Scientist: A glutamate near the end of a helix, just ahead of a proline-bearing loop, stands out on this acidic surface. It belongs to our target, a DUF4168 domain-containing protein from Rhodobacterales, and the binder is an antibody Fv.

Target sequence: MPNAKMFTTALTALTIAVAPVATLPAMAQQSTAQAEISDTELDAFVVAFEDVIAIEQEYGTRLQDVTDEAEKQALINEAQAEITQAVEEAPDIEVDRYVEILEIAQADPDLQAKLTSRLQN

Starting Fv: VH: EVQLQQSGAELVKPGASVKLSCKASGYTFTDHEMHWVKQRPGRGLEWIGRINPEKDYIKYNLKFKSKATLTVDKPSSTAYMQLSSLTSEDSAVYYCARDLGKKEYSFAYWGQGTTLTVSS VL: QAVVTQESALTTSPGETVTLTCRSSTGAVRTRHFANWVQEKPRHLFTGLIGGKNKRIPGVPARFSGSLIGNKAALTITGAQTEDEAIYFCALYEGGIWVFGGGTKLTVL

Structure prediction before any mutation:
Amino acid sequence: MPNAKMFTTALTALTIAVAPVATLPAMAQQSTAQAEISDTELDAFVVAFEDVIAIEQEYGTRLQDVTDEAEKQALINEAQAEITQAVEEAPDIEVDRYVEILEIAQADPDLQAKLTSRLQN
Amino acid sequence: EVQLQQSGAELVKPGASVKLSCKASGYTFTDHEMHWVKQRPGRGLEWIGRINPEKDYIKYNLKFKSKATLTVDKPSSTAYMQLSSLTSEDSAVYYCARDLGKKEYSFAYWGQGTTLTVSS
Amino acid sequence: QAVVTQESALTTSPGETVTLTCRSSTGAVRTRHFANWVQEKPRHLFTGLIGGKNKRIPGVPARFSGSLIGNKAALTITGAQTEDEAIYFCALYEGGIWVFGGGTKLTVL
């Protein structure tokens, strides 16, 4: 069962991929409070999100066996580039909207349930 | 008329590499992604990967990530697939297939296939 | 990785309507799986029929249509023709990759 950690983890990975975002204004992350998200947008988001999760799982497995810090950073950079490209190439959703929906989902259990249902069905 | 003309049959030794080609015509090459597909008798079809020729963005099926290398040559409108460290399991017919448009997610137009035989 | 399952063989007659199905081992087939249908004729002649979101490929006869029915992708041939005798593959986009079904041999008698 997906939970808030799943969406939080995905946001952290994308934030790194859109570096430098360490200084993102708190206002910018909260400015997405207008939250009508259509079924069409949810379907598009799910396609992109599944691609991102697959990339994170691949690189997460590869990172477990790496102790060299330069190699570790190279894998992280590679993962970030792949995630960015996956979201850019996803149909029917722009990168900014993907990030916005991801941020809303972190704090919205009803949206999490809708997204979880699409991912499993 | 969209056409994908693939290179001719190959007979190669185990351990070698081969580079298969797929020359495209009848459309703007950089507007469409190119897929590569493997067919073995009794084994159906396996997706190898796709390449976005505008940016050289490549996505592989993980099963093929260490076996196949996808590239393009934009001036000649040609896609390539190199297969390395060949074994008998690589003997197959290989196809290129073009989508309808980026983000359309389709296998619309297919090349005639290239037969690769890896003989021990 | 998902397993994509199709009928191994179907038989129909000219003029009849036949429906081929495509099922995923992971669950219901949805629009987000971008089901594709591809026809293989003898001597490795492959032709795309239906692309993602059930879009008919340009030049494909109108008797071919794609749909989602009962948690499966479906290819319907309305008024089958003798030249429709072929092997039909579906492909589904799952887990960031494309997975092909095993193909359905359609016989038209």
């Amino acid at each position: 069962m997906p939970n808030a950690k799943m969406f939080t983890t995905a946001l952290t990975a994308l934030t790194i991929a859109v570096a430098p975002v360490a200084t993102l204004p708190a206002m910018a992350q909260q400015s997405t409070a207008q939250a009508e998200i259509s079924d069409t947008e949810l379907d598009a988001f799910v396609v992109a999100f599944e691609d991102v999760i697959a990339i994170e799982q691949e690189y997460g497995t590869r990172l477990q066996d790496v102790t060299d810090e330069a190699e570790k950073q190279a894998l992280i950079n590679e993962a970030q580039a792949e995630i960015t490209q996956a979201v850019e190439e996803a149909p029917d959703i722009e990168v900014d909207r993907y990030v916005e929906i991801l941020e809303i989902a972190q704090a919205d259990p009803d949206l999490q349930a809708k997204l979880t249902s699409r991912l499993q069905n | 008329e969209v056409q994908l003309q693939q290179s001719g049959a190959e007979l190669v030794k185990p351990g070698a590499s081969v580079k298969l080609s797929c020359k495209a015509s009848g459309y703007t090459f950089t507007d469409h992604e190119m897929h590569w597909v493997k067919q073995r008798p009794g084994r159906g079809l396996e997706w190898i990967g796709r390449i976005n020729p505008e940016k050289d963005y490549i996505k592989y099926n993980l099963k093929f990530k260490s076996k196949a290398t996808l590239t393009v040559d934009k001036p000649s409108s040609t896609a390539y697939m190199q297969l390395s460290s060949l074994t008998s399991e690589d003997s197959a017919v290989y196809y290129c297939a073009r989508d309808l448009g980026k983000k359309e997610y389709s296998f619309a137009y297919w090349g005639q296939g290239t037969t690769l035989t890896v003989s021990s | 990785q998902a397993v994509v399952t199709q009928e191994s063989a179907l038989t129909t007659s000219p003029g009849e309507t036949v429906t081929l199905t495509c099922r995923s081992s992971t669950g219901a087939v949805r629009t987000r799986h971008f089901a594709n249908w591809v026809q293989e004729k003898p001597r490795h002649l492959f032709t795309g029929l239906i692309g993602g979101k059930n879009k008919r490929i340009p030049g494909v006869p109108a008797r071919f249509s794609g749909s989602l029915i009962g948690n499966k992708a479906a290819l319907t041939i309305t008024g089958a023709q003798t030249e429709d005798e072929a092997i039909y593959f579906c492909a589904l986009y799952e887990g960031g990759i494309w997975v092909f079904g095993g193909g359905t041999k359609l016989t038209v008698l």

Colleague: That is Glu89. Residues marked HC or LC belong to the antibody's heavy or light chain, numbered sequentially along each, and unmarked residues are the target's. All structures and binding effects here are computed, not measured at the bench.

Scientist: What does HC p.Tyr57Gln do? That CDR-H2 ring rests against Gln85 and Glu89.

Colleague: It is predicted to impair binding severely, leaving no reliable pose. Glutamine probably cannot replace the broad face that tyrosine lays on the helix.

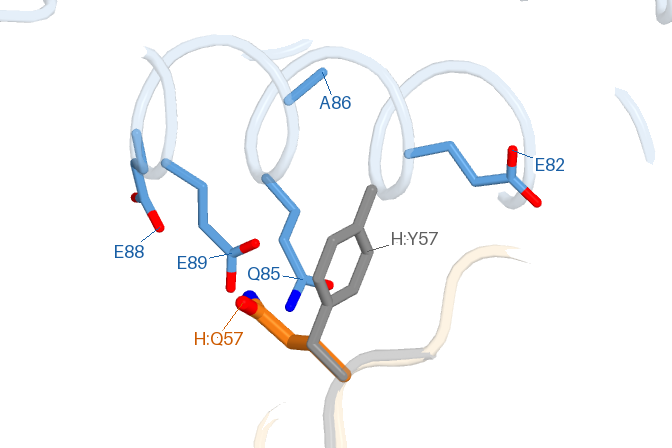
HC p.Tyr57Gln overlaid on the earlier pose near Gln85, Glu88 and Glu89, with the old side chain gray, the new one orange and target residues blue. Each close-up shows one of several predicted models, with close polar atoms joined by dashes; some don't hold up in repeat predictions, and the text doesn't count them.

Scientist: And LC p.Arg30Gln, in CDR-L1? The arginine lies against Asn121 and hydrogen-bonds to its backbone.

Colleague: The modelled interface improves, making this the parent sequence. Glutamine still touches Asn121, but the hydrogen bond goes, as does a salt bridge from HC Lys59 to Asp51. The contacts don't explain the gain.

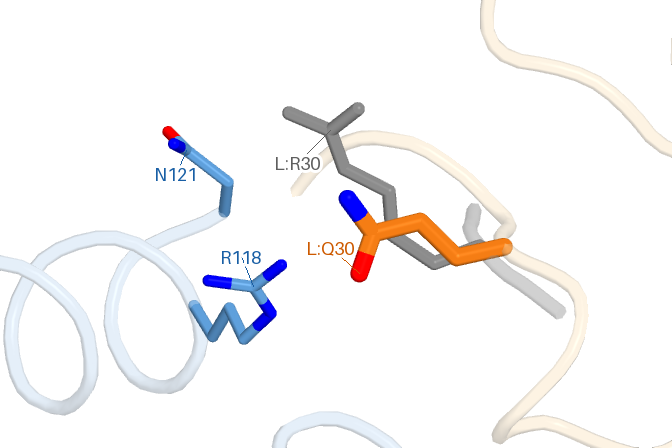
LC p.Arg30Gln beside Arg118 and Asn121.

Scientist: HC Lys55 only grazes Glu88. How does HC p.Lys55Tyr fare?

Colleague: The calculation strongly disfavors it and finds no dependable pose. Even with little contact, a positive charge may matter near so many carboxylates, or the ring may fit poorly.

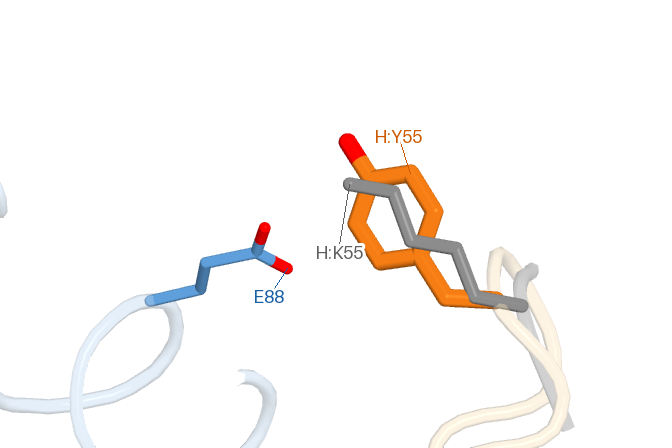
HC p.Lys55Tyr overlaid on the parent's pose beside Glu88.

Scientist: Take HC p.Tyr57Leu/LC p.Tyr93Phe. In the parent sequence, HC Tyr57 covers Gln85 and Glu89 and hydrogen-bonds to Glu88, while LC Tyr93 in CDR-L3 touches and hydrogen-bonds to Asp51.

Colleague: The pair is far inferior by the score, with no trustworthy placement. Both mutations remove a hydroxyl that serves a carboxylate, a plausible cost, but their effects can't be separated.

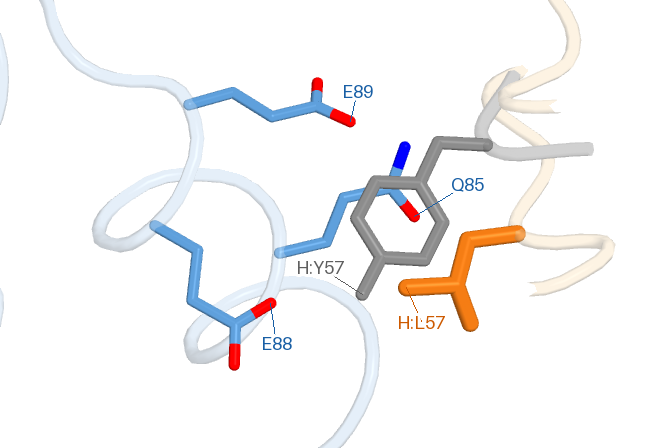
HC p.Tyr57Leu with Gln85, Glu88 and Glu89.

Scientist: What about LC p.Gly96Arg, where the CDR-L3 glycine hardly reaches Asp51?

Colleague: The modelled interface deteriorates. Arginine settles against Asp51, Ala54 and Ile55 without a salt bridge, although LC Arg32 gains a hydrogen bond to the Asn121 backbone. The loop may prefer glycine's small size and flexibility.

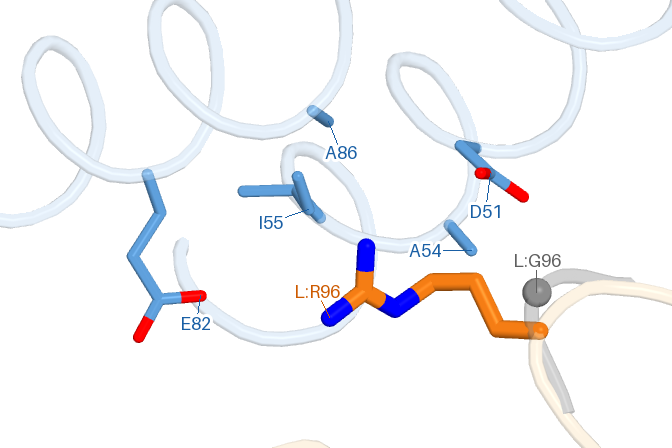
LC p.Gly96Arg near Asp51, Ala54 and Ile55.

Scientist: In CDR-H3, HC Lys103 runs along Glu89, Ala90 and Pro91 and hydrogen-bonds to the Glu88 backbone. What happens with HC p.Lys103Val?

Colleague: That is predicted to impair binding. Valine reaches only Pro91. Elsewhere, HC Asn52 loses its hydrogen bond to Glu89, and LC Lys53 its salt bridge to Asp92. Lysine's length and amine seem suited to the exposed carbonyls where the helix ends.

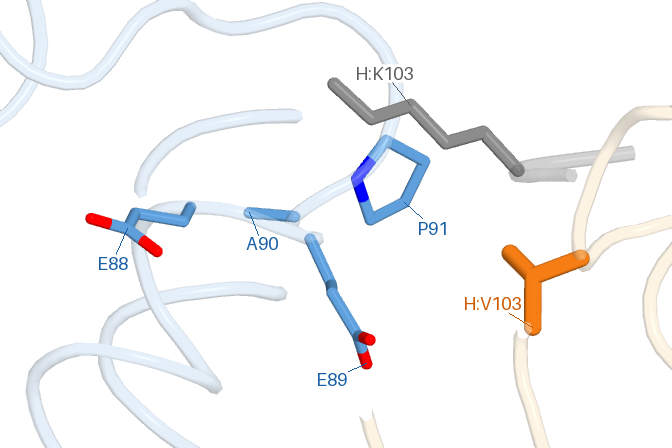
HC p.Lys103Val with Glu88, Glu89, Ala90 and Pro91.

Scientist: HC Lys59 has no lasting contact in the parent sequence. How about HC p.Lys59Glu?

Colleague: It is heavily disfavored by the calculation, and no convincing pose emerges. The reversed charge likely repels nearby acids such as Asp51, since electrostatics acts without direct contact.

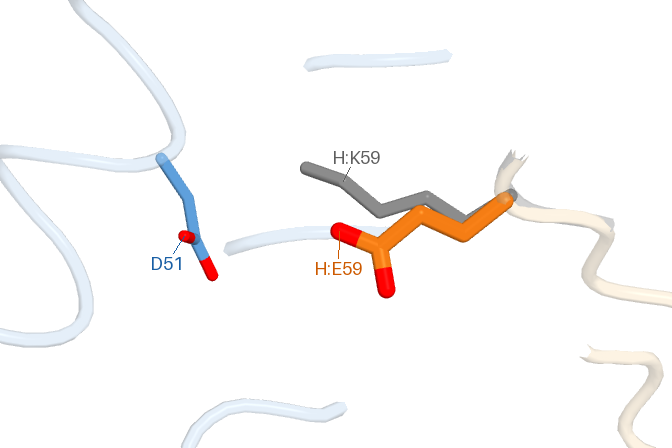
HC p.Lys59Glu overlaid on the parent's pose near Asp51.

Scientist: And LC p.Arg32Trp? This CDR-L1 arginine leans on Val46, forms a salt bridge with Glu50 and hydrogen-bonds to the Arg118 backbone.

Colleague: The modelled interface deteriorates sharply, with no credible pose. A rigid, uncharged indole is presumably a poor match for those polar partners.

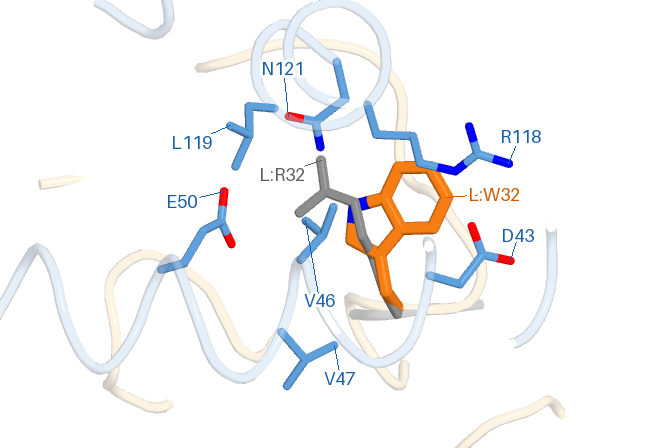
LC p.Arg32Trp among Val46, Glu50 and Arg118.

Scientist: Nearby, LC Phe34 sits against Val47 and Pro91. What does LC p.Phe34Val give?

Colleague: A design far inferior by the score, whose placement is uncertain. Valine is hydrophobic too, but probably too short to cover this nonpolar patch.

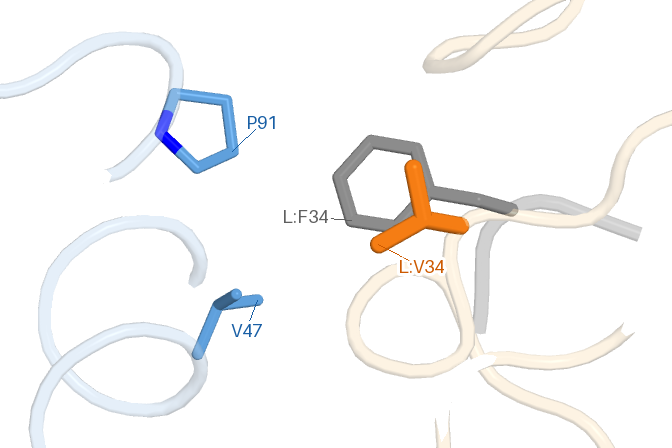
LC p.Phe34Val beside Val47 and Pro91.

Scientist: Consider LC p.Arg32His/LC p.Gly96Lys. The arginine engages Val46, Glu50 and Arg118, and the glycine just brushes Asp51.

Colleague: Together they are predicted to impair binding. Histidine keeps those partners, with a hydrogen bond replacing the Glu50 salt bridge. Lysine touches Asp51 and Ile55 and pairs with Glu58 and Glu82. Other polar contacts appear, but LC Phe34 leaves Pro91. Either mutation could be responsible, and added salt bridges evidently guarantee nothing.

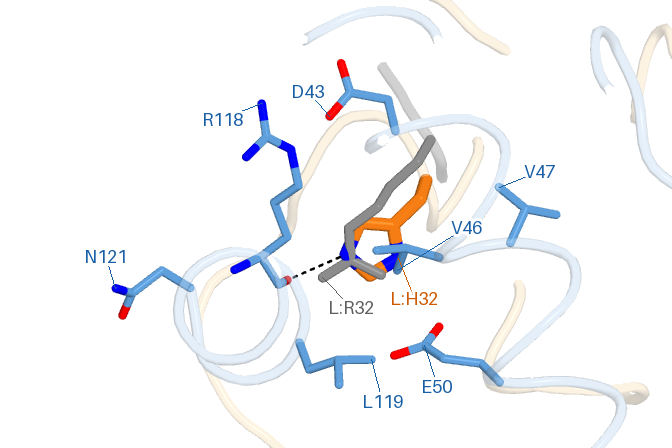
LC p.Arg32His among Val46, Glu50 and Arg118.

Scientist: What about LC p.Arg32Gly alone, at that same contact with Val46, Glu50 and Arg118?

Colleague: The calculation disfavors it strongly and settles on no pose. Since glycine and tryptophan both do badly, the position appears to need specific polar reach, which arginine supplies.

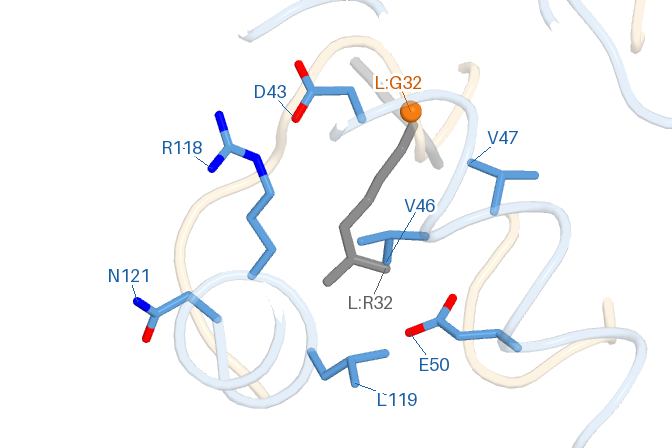
LC p.Arg32Gly with Val46, Glu50 and Arg118.

Scientist: Next is HC p.Glu33Ile/LC p.Tyr93Arg. The CDR-H1 glutamate sits close to the like-charged Glu89, and the tyrosine touches and hydrogen-bonds to Asp51.

Colleague: The modelled interface improves greatly, and both mutations enter the parent sequence. Isoleucine barely meets Glu89, while arginine forms a salt bridge with Asp51. HC Lys59 replaces HC Lys65 at Glu82, LC Gly96 bonds to Asp51 through its backbone, and HC Lys103 bonds to the Ile93 backbone, though HC Tyr57 loses its Glu88 bond. Relieved repulsion and the new charge pair could both contribute, but neither is tested alone.

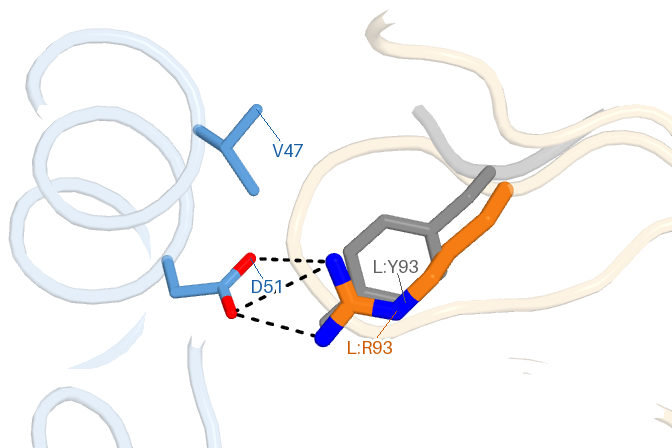
LC p.Tyr93Arg beside Val47 and Asp51.

Scientist: HC Tyr105 in CDR-H3 rests on Pro91. What does HC p.Tyr105Met do?

Colleague: It is superior by the score and is carried forward. Methionine keeps the Pro91 contact. The bond from HC Tyr57 to Glu88 and the bridge from HC Lys65 to Glu82 return, LC Arg32 nestles against Glu50, and HC Lys103 releases Ile93. A flexible nonpolar chain may let its neighbors settle better.

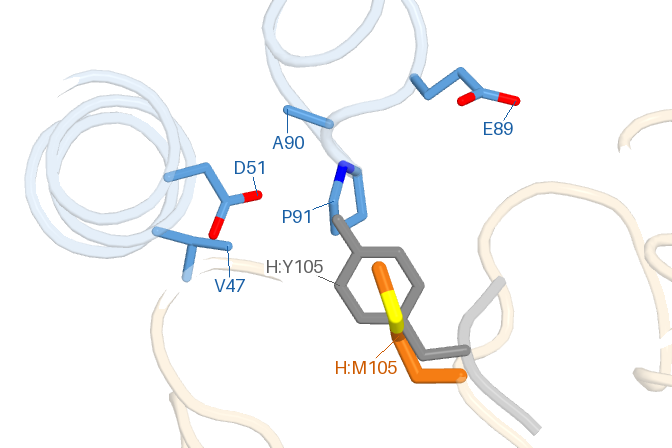
HC p.Tyr105Met near Val47, Ala90 and Pro91.

Scientist: And the reversion LC p.Gln30Arg? The glutamine now both touches Asn121 and hydrogen-bonds to its backbone.

Colleague: Predicted binding is essentially unchanged, so glutamine stays. Arginine makes the same contacts, which suggests that glutamine's earlier advantage depends on the surrounding sequence.

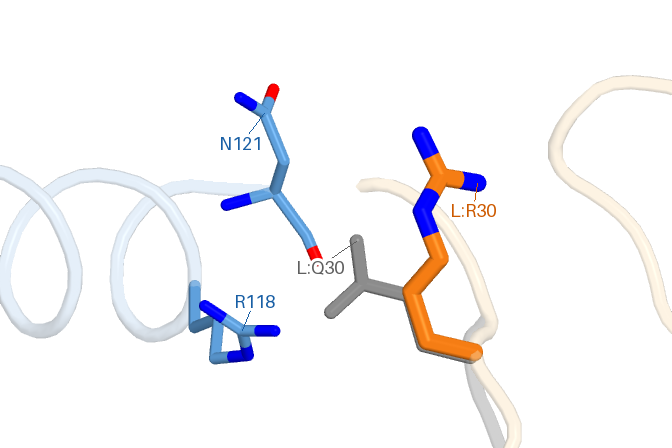
LC p.Gln30Arg beside Arg118 and Asn121.

Scientist: How does HC p.Arg50Asn/HC p.Lys103Phe fare? The CDR-H2 arginine forms a salt bridge with Glu89. The lysine lies along Glu89, Ala90 and Pro91 and bonds to the Glu88 and Ala90 backbones.

Colleague: This round is predicted to impair binding greatly. Asparagine holds no stable contact, and phenylalanine merely leans on Glu89. Stripping positive charge from around that glutamate is the likely cost, though each mutation's share is unknown.

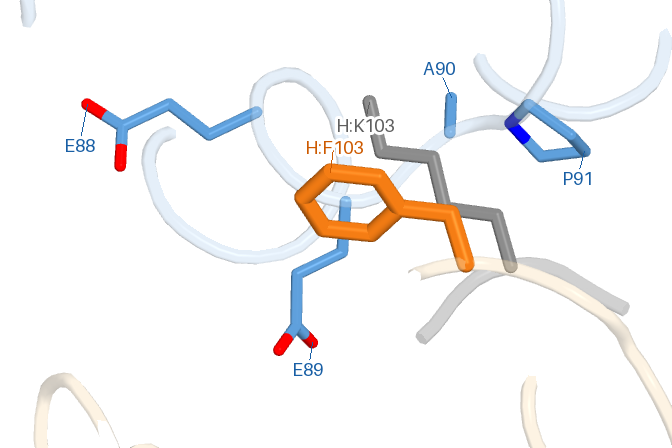
HC p.Lys103Phe with Glu88, Glu89, Ala90 and Pro91.

Scientist: What of LC p.Phe34Leu/LC p.Gly95Gln? The ring now touches Val47, and the glycine skims Glu50, Asp51 and Ala54.

Colleague: The pair is inferior by the score. Leucine contacts Val47 and Pro91, while glutamine meets Ala54 and Glu50, bonding to the latter through the backbone. The pose shifts, bringing CDR-L1 to Asp43 and Gln120, and both HC Lys59 and HC Lys65 lose Glu82. That displacement may outweigh the local gains, whichever mutation drives it.

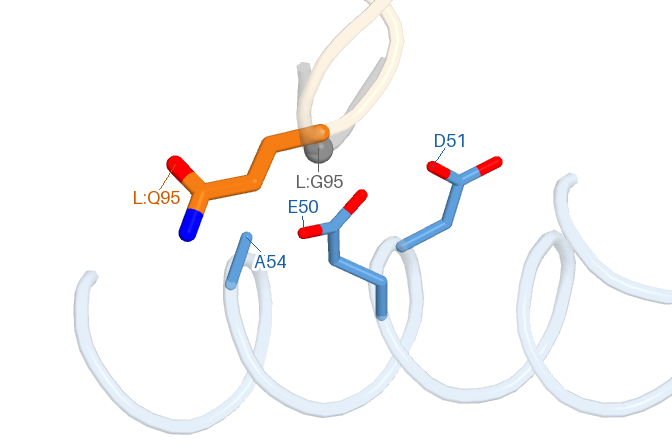
LC p.Gly95Gln near Glu50, Asp51 and Ala54.

Scientist: And HC p.Arg50Ile by itself, at the salt bridge to Glu89?

Colleague: The modelled interface deteriorates. Isoleucine finds no steady partner, HC Tyr57 loses its Glu88 bond, and HC Lys103 no longer lies against Glu89. The arginine seems to both pair with that glutamate and steady the neighboring contacts.

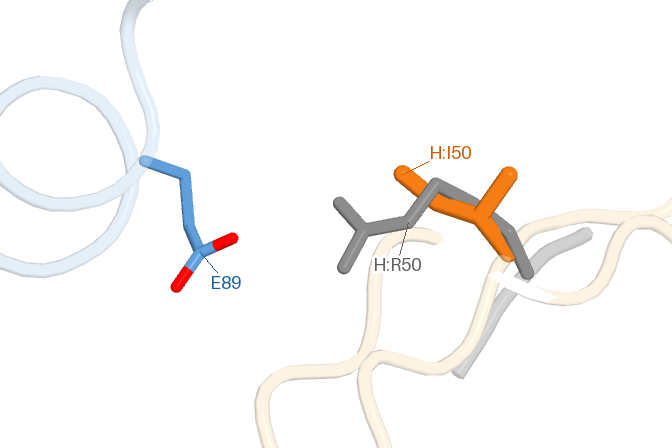
HC p.Arg50Ile beside Glu89.

Scientist: Which design comes out best overall?

Colleague: The one carrying HC p.Glu33Ile/HC p.Tyr105Met/LC p.Arg30Gln/LC p.Tyr93Arg. It is far superior to the start by the score, with a confidently modelled interface.

Final Fv: VH: EVQLQQSGAELVKPGASVKLSCKASGYTFTDHIMHWVKQRPGRGLEWIGRINPEKDYIKYNLKFKSKATLTVDKPSSTAYMQLSSLTSEDSAVYYCARDLGKKEMSFAYWGQGTTLTVSS VL: QAVVTQESALTTSPGETVTLTCRSSTGAVQTRHFANWVQEKPRHLFTGLIGGKNKRIPGVPARFSGSLIGNKAALTITGAQTEDEAIYFCALREGGIWVFGGGTKLTVL

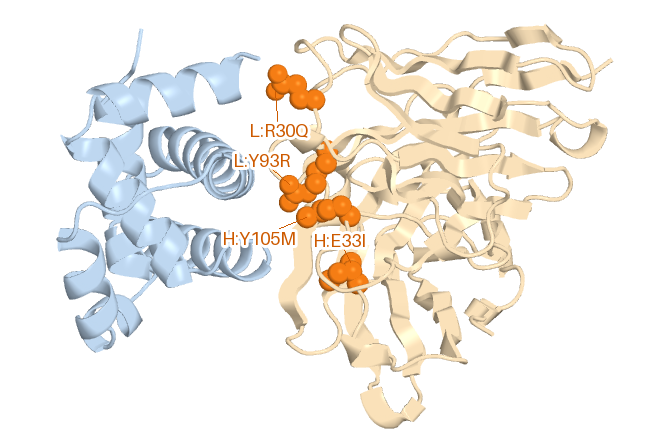
The whole final complex, with the target pale blue, the binder pale orange and side chains that differ from the start as orange spheres.

Scientist: So what does this target want from a binder?

Colleague: The predictions favor positive side chains placed against its acids: HC Arg50 at Glu89, LC Arg32 at Glu50, HC Lys55 at Glu88 and HC Lys59 at Glu82. HC Lys103 supplies a long hydrogen-bond donor for the backbone at the helix end. Arginine at LC 93, facing Asp51, and uncharged isoleucine at HC 33 are favored as a pair. HC Lys65 and LC Lys53 add modelled salt bridges, but neither is tested by mutation.

For packing, the predictions favor tyrosine at HC 57 along Gln85, Glu88 and Glu89, phenylalanine at LC 34 on Val47, and methionine at HC 105 on Pro91. LC 30 accepts glutamine or arginine in the final background.

They argue against placing acids opposite this surface, shrinking those aromatic contacts, or trading the key basic residues for neutral ones. Long side chains in place of LC Gly95 or LC Gly96 also look unpromising, even when they add contacts, though only arginine at LC 96 is tested alone.